Redesigning a minibinder against a YdhG-like protein

The starting design was a helical minibinder of 93 residues, set against a YdhG-like domain-containing protein from Bacteroidota. The target sequence may cover just one domain of that protein.

Target: MPSKKPANIDEYIADFPAETQALLEQMRATIKNAVPDAHETISYGMPAFKLNSVSIWFAAYKKHIGLYPMYGMDKFKDEMEQYRGKGTKDTLQFTYDKPLPLELIAKIVKYKMEKGQS

Starting binder: SLRRLLRFLRRELRAARDFFSAVYDEHRDESRAEQRRYLREARRDVEREFRRAKSEIARLARRAGISPDEILVLFRSRLREIGREFERRVERQ

The two are predicted to dock like this:
């Protein structure tokens, strides 16, 4: 679905089927609750949360929702491994056939934002 | 003021690198032709983000007593270098 650059996350989400919209809203809410001080915006045409010098993006792809950057997350390696594509080192991929692991997402996002502060 | 400029530039370069890395990572199992197409699209997105950042970079440069034009040329060159790095990764497959 080609789309113009969305001005905000609401516009981004609106271009997807209802099932995908629900997953995108769950991701959005989970990040917002985990890092309430982060600024919600569109960056590089995708949903982003920014706090100081740290940015986290998520986006819907054909077969999954992606969350990045997630390199250098050794503390969570075992929990994150099932959400890596083959050979991927940066992105987490959440296929549409399973519920989002919201507690894990909250933990890794909070850790990522806190670590980037030091 | 120089510290503020450098912090802003480092943040924007990190964001660009993370974006290219994510695009590369998301499409690494696709054909080389498709990978090239996605990286070309990513370069255009980075260029748009550069255009949005120009006025703030220029403002910070002026406050630091540094030529805005020189800083913008260097920053744009670094963004292009990052893109070429990922293009080279595709070609080495």
């Amino acid at each position: 679905m080609p789309s113009k650059k969305p001005a905000n996350i609401d516009e981004y989400i609106a271009d997807f089927p209802a099932e995908t919209q629900a997953l995108l809203e769950q991701m959005r809410a989970t990040i917002k609750n985990a890092v309430p001080d982060a600024h919600e915006t569109i960056s590089y045409g995708m949903p982003a949360f920014k706090l100081n010098s740290v940015s986290i993006w998520f986006a819907a792809y054909k077969k999954h929702i992606g969350l990045y950057p997630m390199y250098g997350m050794d503390k969570f390696k075992d929990e994150m491994e099932q959400y890596r594509g083959k050979g991927t080192k940066d992105t987490l991929q959440f296929t549409y056939d399973k519920p989002l692991p919201l507690e894990l997402i909250a933990k890794i996002v909070k850790y990522k934002m806190e670590k980037g502060q030091s | 003021s120089l510290r503020r400029l450098l912090r802003f530039l480092r943040r924007e370069l990190r964001a660009a690198r993370d974006f290219f890395s994510a695009v590369y990572d998301e499409h690494r199992d696709e054909s080389r032709a498709e990978q090239r197409r996605y990286l070309r699209e990513a370069r255009r997105d980075v260029e748009r983000e550069f255009r949005r950042a120009k006025s703030e970079i220029a403002r910070l440069a002026r406050r630091a007593g540094i030529s805005p034009d020189e800083i913008l040329v260097l920053f744009r060159s670094r963004l292009r270098e990052i893109g070429r790095e990922f293009e080279r990764r595709v070609e080495r497959q």

The binder's first helix lay across the target's strands and neighbouring loops. Along it, R11 and R14 met target S53, A15 rested on W57, D18 reached P69 and Y71, and F19 sat against Y44 and M46. Farther on, A22 touched target Y68, S21 and D25 engaged the loop from T88 to T91, and E26 met Y61 and H64. From the second helix, V46 and E49 flanked target Y44, while R48 lay near target K5.

All structures and outcomes here were computed, with effects on binding judged from modelled interfaces rather than measured. Each round tested one binder mutation on the current lead, the best design up to that point.

1. F19→D ranked far lower than the starting design in the prediction. The phenylalanine in the first helix had rested against target Y44 and M46, and with aspartate the binder could not be placed with confidence. There were no reliable new contacts to read, but a short, charged side chain is probably a poor partner for an aromatic ring and a methionine.

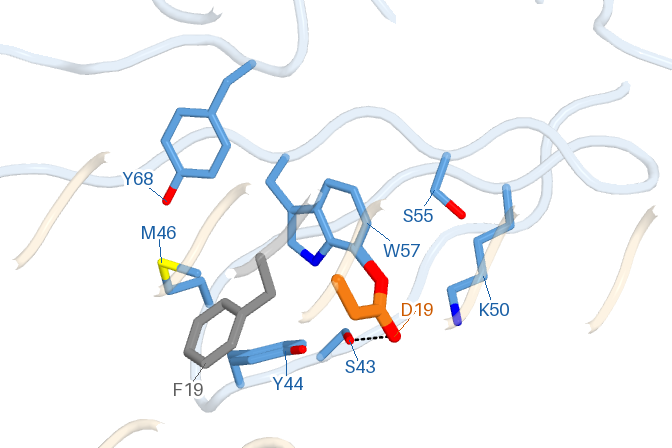
F19→D near target Y44, M46, W57 and Y68, with the old side chain in gray, the new one in orange and target residues in blue. These views use one predicted model apiece and draw its polar contacts as dashes; a bond that most other predictions lack is treated as absent in the text.

2. D25→E improved predicted binding and became the current lead. The aspartate, late in the first helix, already hydrogen-bonded to the backbone of target K89, D90 and T91 and to the T91 side chain. Glutamate kept those bonds and extended its packing from T88 and D90 to T91. The extra methylene may have let it settle more closely into this loop, despite bringing its negative charge near that of D90.

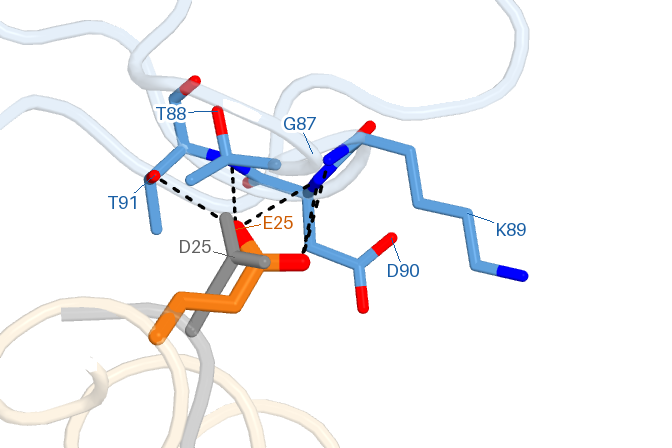
D25→E beside the target loop from G87 to T91.

3. With F19→L, predicted binding was much weaker. Leucine is hydrophobic, like the phenylalanine that lay against target Y44 and M46, yet it yielded no trustworthy binding arrangement. This suggested that the site needed more than a greasy side chain, perhaps the reach or flat face of a ring.

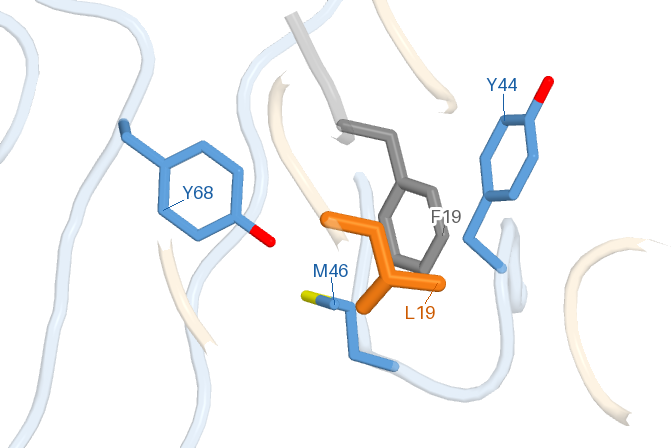
F19→L with target Y44, M46 and Y68.

4. R48→D left predicted binding essentially unchanged. On the second helix, arginine had put a positive charge beside target K5, and aspartate turned that pairing into a salt bridge. Attractive as that looked, it earned no place in the lead, possibly because water competes well for charges at the edge of an interface.

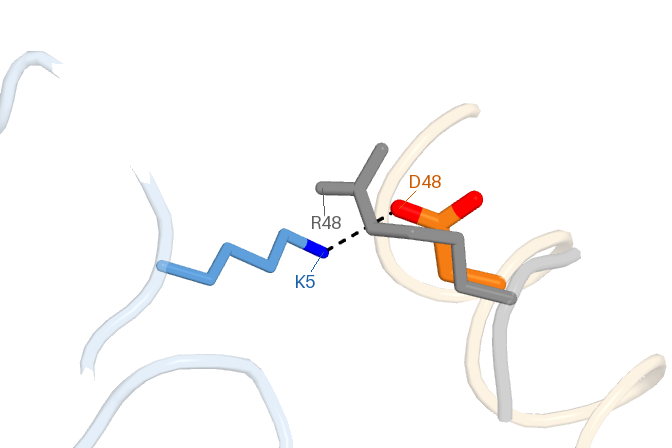
R48→D next to target K5.

5. F19→M brought a large predicted loss. Methionine kept the contacts with target Y44 and M46 and also reached W57, but the binder shifted, and its D45 came to rest on Y44. Touching more residues did not help. A flexible chain may have been unable to hold the position that the rigid ring had set.

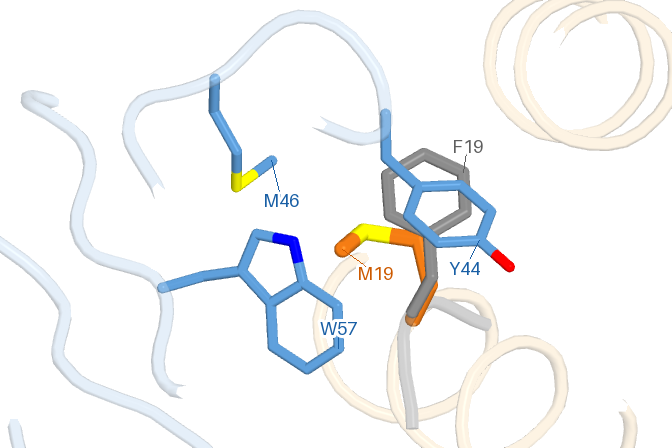
F19→M among target Y44, M46 and W57.

6. E26→L came out behind in the prediction. In the current lead, this glutamate at the end of the first helix lay against target Y61 and H64 and hydrogen-bonded to H64 and Q93. Leucine touched all of these and T91 as well, but could form no side-chain hydrogen bonds. The added packing apparently did not make up for the lost polar contacts.

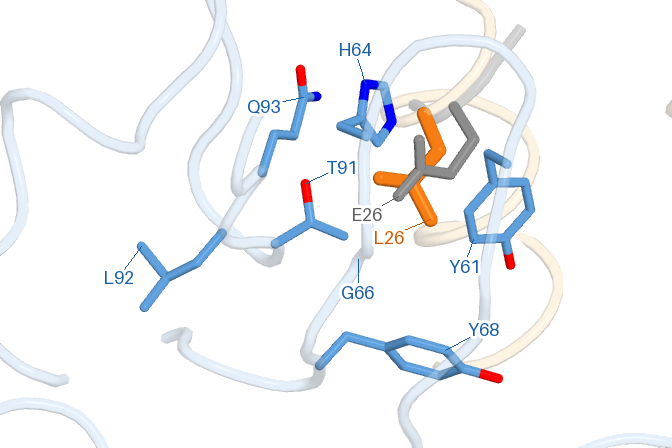
E26→L with nearby target residues, including Y61, H64, T91 and Q93.

7. R52→E ranked about level with the current lead, which stayed in place. This second-helix arginine had no consistent contact with the target, whereas glutamate formed a salt bridge with target K5, as did binder E49. Binder R48 no longer crowded K5, but E26 lost its hydrogen bond to target Q93. The changes may have offset one another or simply mattered little.

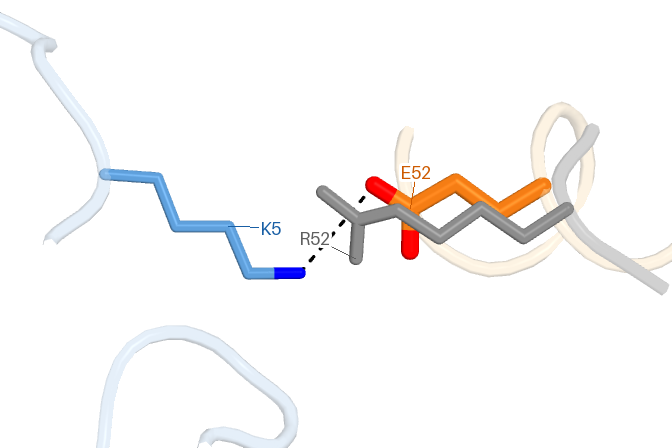
R52→E and target K5.

8. Predicted binding was reduced by A16→Y. The alanine in the first helix had only grazed target Y44, and tyrosine made fuller contact with it. The contacts alone did not explain the loss, though a bulky ring could have been awkward to fit where binder F19, V46 and E49 already surrounded Y44.

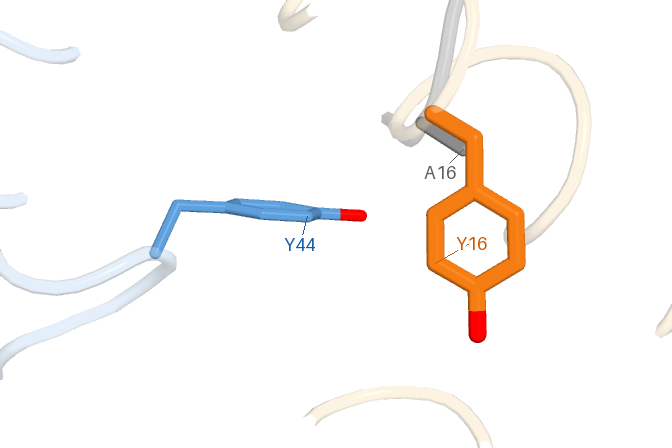
A16→Y beside target Y44.

9. A15→D produced a predicted gain and joined D25→E in the current lead. Alanine had offered only a methyl group to target W57. Aspartate kept that contact while adding a salt bridge to target K50 and a hydrogen bond to S55. A short acidic side chain seemed well suited to this part of the first helix, reaching polar partners on the target's strands that alanine had left unused.

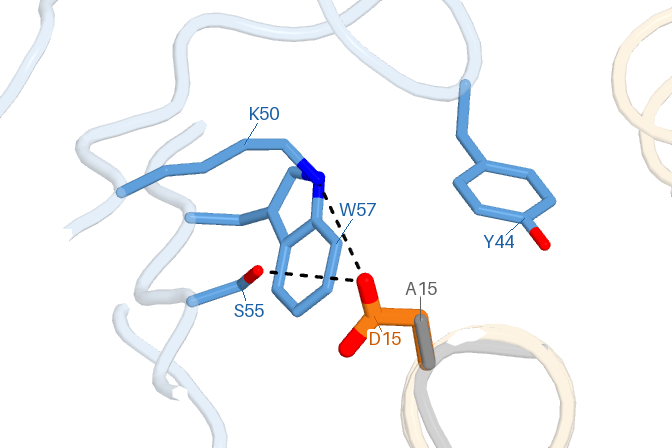
A15→D with target Y44, K50, S55 and W57.

10. R11→A made no real difference to predicted binding and was not kept. Arginine had hydrogen-bonded to the backbone of target N52 and leaned on S53, while alanine lost the bond and scarcely reached S53. These contacts early in the first helix therefore appeared to contribute little.

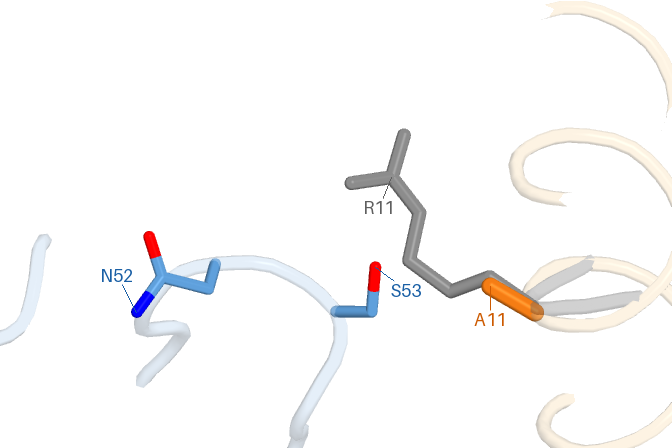
R11→A near target N52 and S53.

11. F19→Y came out roughly even in the prediction, so phenylalanine stayed. Tyrosine lay against target Y44 and M46 just as phenylalanine had. Unlike aspartate, leucine and methionine, it preserved the six-membered aromatic ring, which was probably the feature that mattered. Its hydroxyl found no new hydrogen-bond partner on the target.

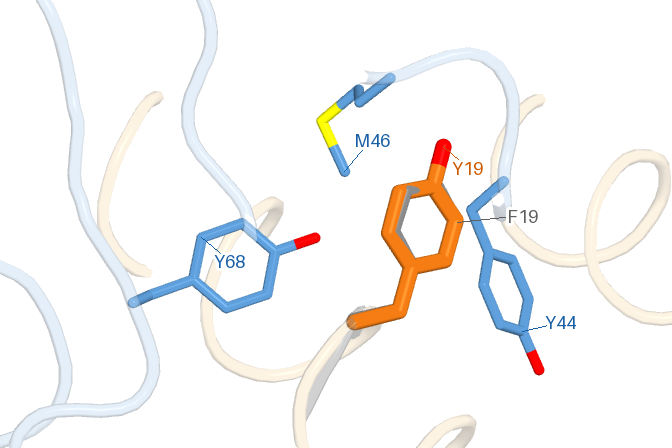
F19→Y alongside target Y44, M46 and Y68.

12. After I66→V, predicted binding was about the same. The position lay in a binder loop, and neither residue made lasting contact with the target. Trimming one carbon away from the interface offered no evident advantage, and the lead kept isoleucine.

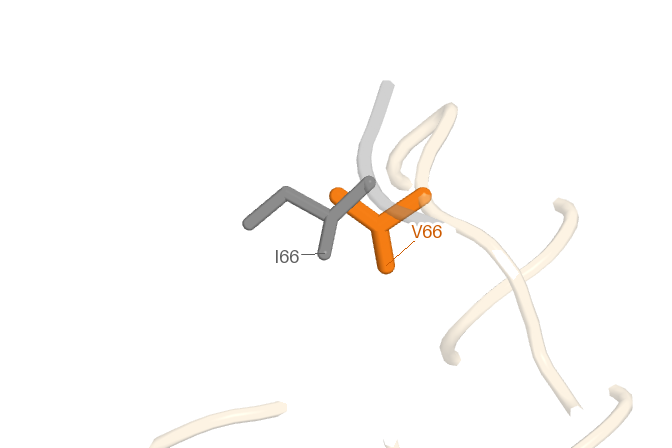
I66→V, with no target residue close enough to be drawn.

13. R48→F was neutral in the prediction and was set aside. Phenylalanine removed the positive charge near target K5 and rested against the lysine instead. With basic, acidic and aromatic residues all faring alike here, this position seemed to have little influence on the interface.

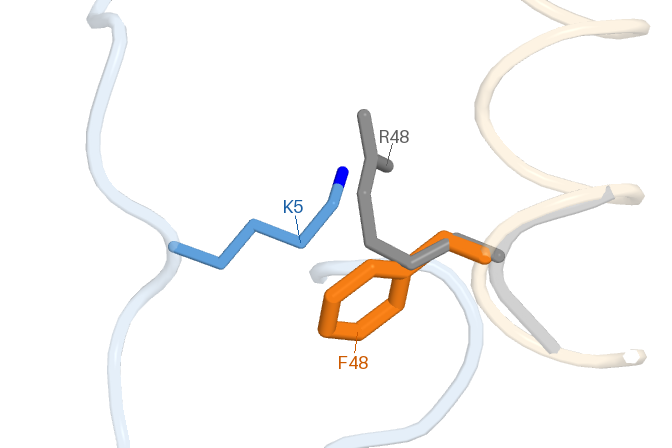
R48→F beside target K5.

14. E49→D ranked much like the current lead and was not adopted. From the second helix, glutamate had both touched target Y44 and hydrogen-bonded to its backbone. The shorter aspartate kept the packing but lost the bond, suggesting that the bond was dispensable.

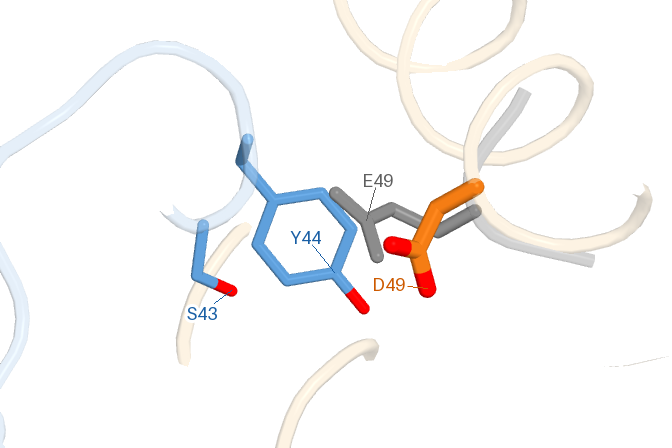
E49→D with target S43 and Y44.

15. R11→Q gave neither a predicted gain nor a loss, and arginine remained. Glutamine reproduced the hydrogen bond to the backbone of target N52 and the contact with S53. Taken with the alanine result, this indicated that the position needed neither a positive charge nor a long side chain.

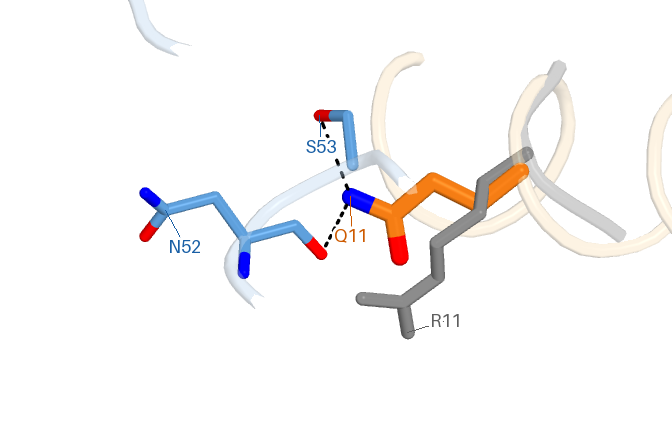
R11→Q near target N52 and S53.

16. Predicted binding held steady with E49→Q, leaving the lead as it was. Glutamine matched glutamate's length without its charge, and it stayed against target Y44 while giving up the backbone hydrogen bond. Every residue tried here kept the packing, so whether that contact mattered remained untested.

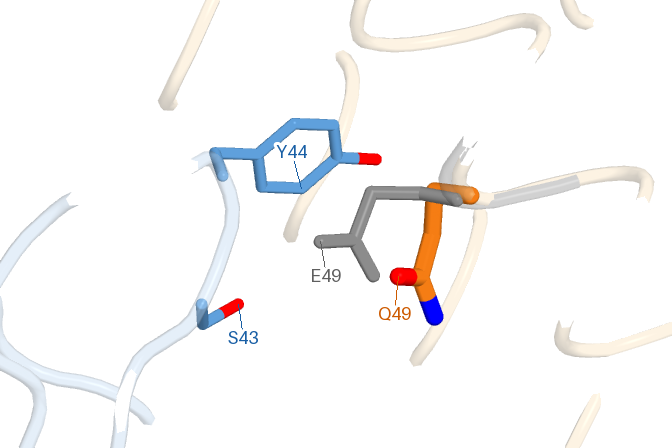
E49→Q with target S43 and Y44.

17. F19→W fell far behind in the prediction. Tryptophan still lay against target Y44 and M46, so the contact partners gave no explanation. Since tyrosine had been tolerated and the non-aromatic replacements had not, a reasonable inference was that the site favored a ring of a particular size, and that the fused rings of tryptophan fitted poorly.

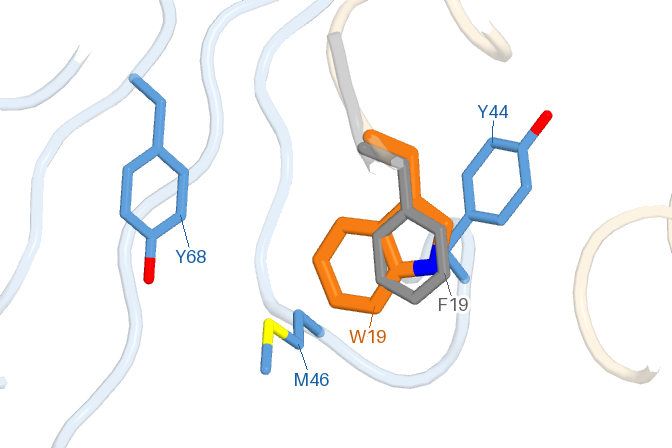
F19→W among target Y44, M46 and Y68.

18. D45→E left the ranking about where it was and was not carried forward. The second-helix aspartate had only brushed target Y44. Glutamate packed against it, formed a salt bridge with target K5 and hydrogen-bonded to the backbone of target G45. As with the acids at binder positions 48 and 52, reaching K5 brought no predicted benefit, perhaps because that loop lysine is mobile and well solvated.

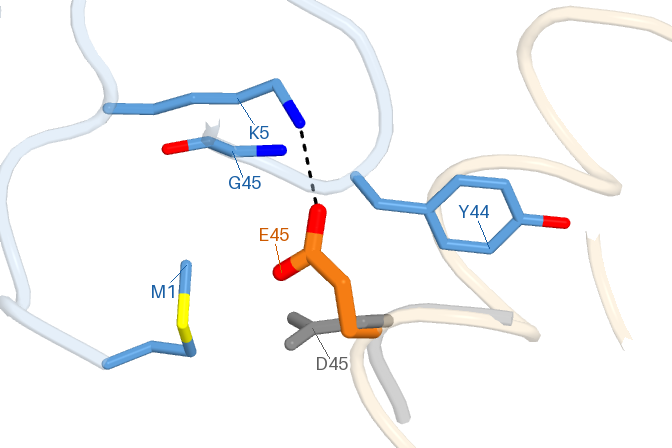
D45→E with target M1, K5, Y44 and G45.

19. For D29→Q, predicted binding was effectively unchanged, and the current lead stood. The aspartate, in the loop after the first helix, had no regular partner on the target. Glutamine came only into glancing contact with target K86, probably too little to matter.

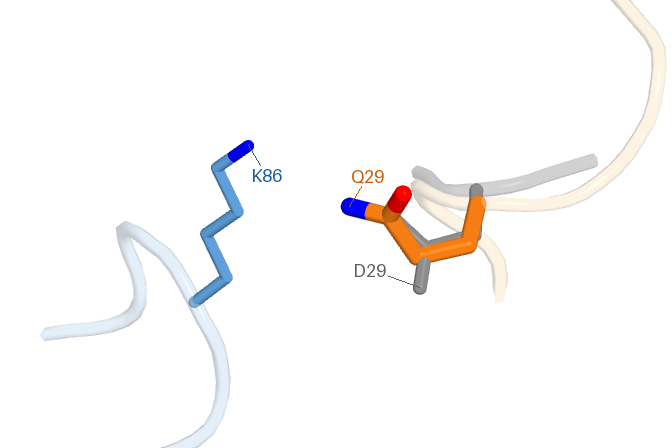
D29→Q near target K86.

The best design overall was the lead from round 9, carrying A15→D/D25→E. Its predicted binding was far stronger than that of the starting design, and its interface was modelled with confidence. Each mutation had improved the ranking in its own round.

Final binder: SLRRLLRFLRRELRDARDFFSAVYEEHRDESRAEQRRYLREARRDVEREFRRAKSEIARLARRAGISPDEILVLFRSRLREIGREFERRVERQ

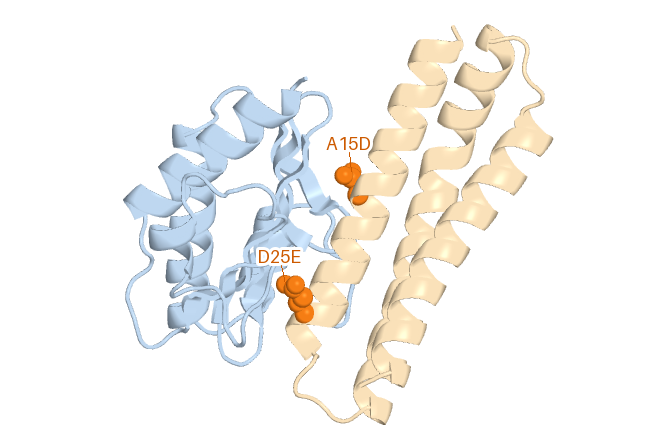
The whole final complex, with the target in pale blue, the binder in pale orange and the side chains changed by A15→D/D25→E as orange spheres.

For this target, the predictions favored a binder whose first helix carried the key side chains. Position 19 needed phenylalanine or tyrosine against target Y44 and M46, while aspartate, leucine, methionine and tryptophan were all strongly disfavored. Position 15 did better with aspartate, which paired with target K50 and S55 while resting on W57. Position 25 preferred glutamate to aspartate at the target's T88 to T91 loop. At position 26, glutamate hydrogen-bonded to target H64 was preferable to leucine, and at position 16, small alanine was preferable to tyrosine. Binder R14, D18, S21, A22 and V46 also touched the target, but their importance was not tested.

The predictions were largely indifferent to the mutations at binder positions 11, 29, 45, 48, 49, 52 and 66, including those that made salt bridges to target K5. They favored keeping the single aromatic ring at 19 and placing acids of suitable length at 15, 25 and 26, while avoiding extra bulk at 16 and the trade of hydrogen bonds for hydrophobic contact at 26.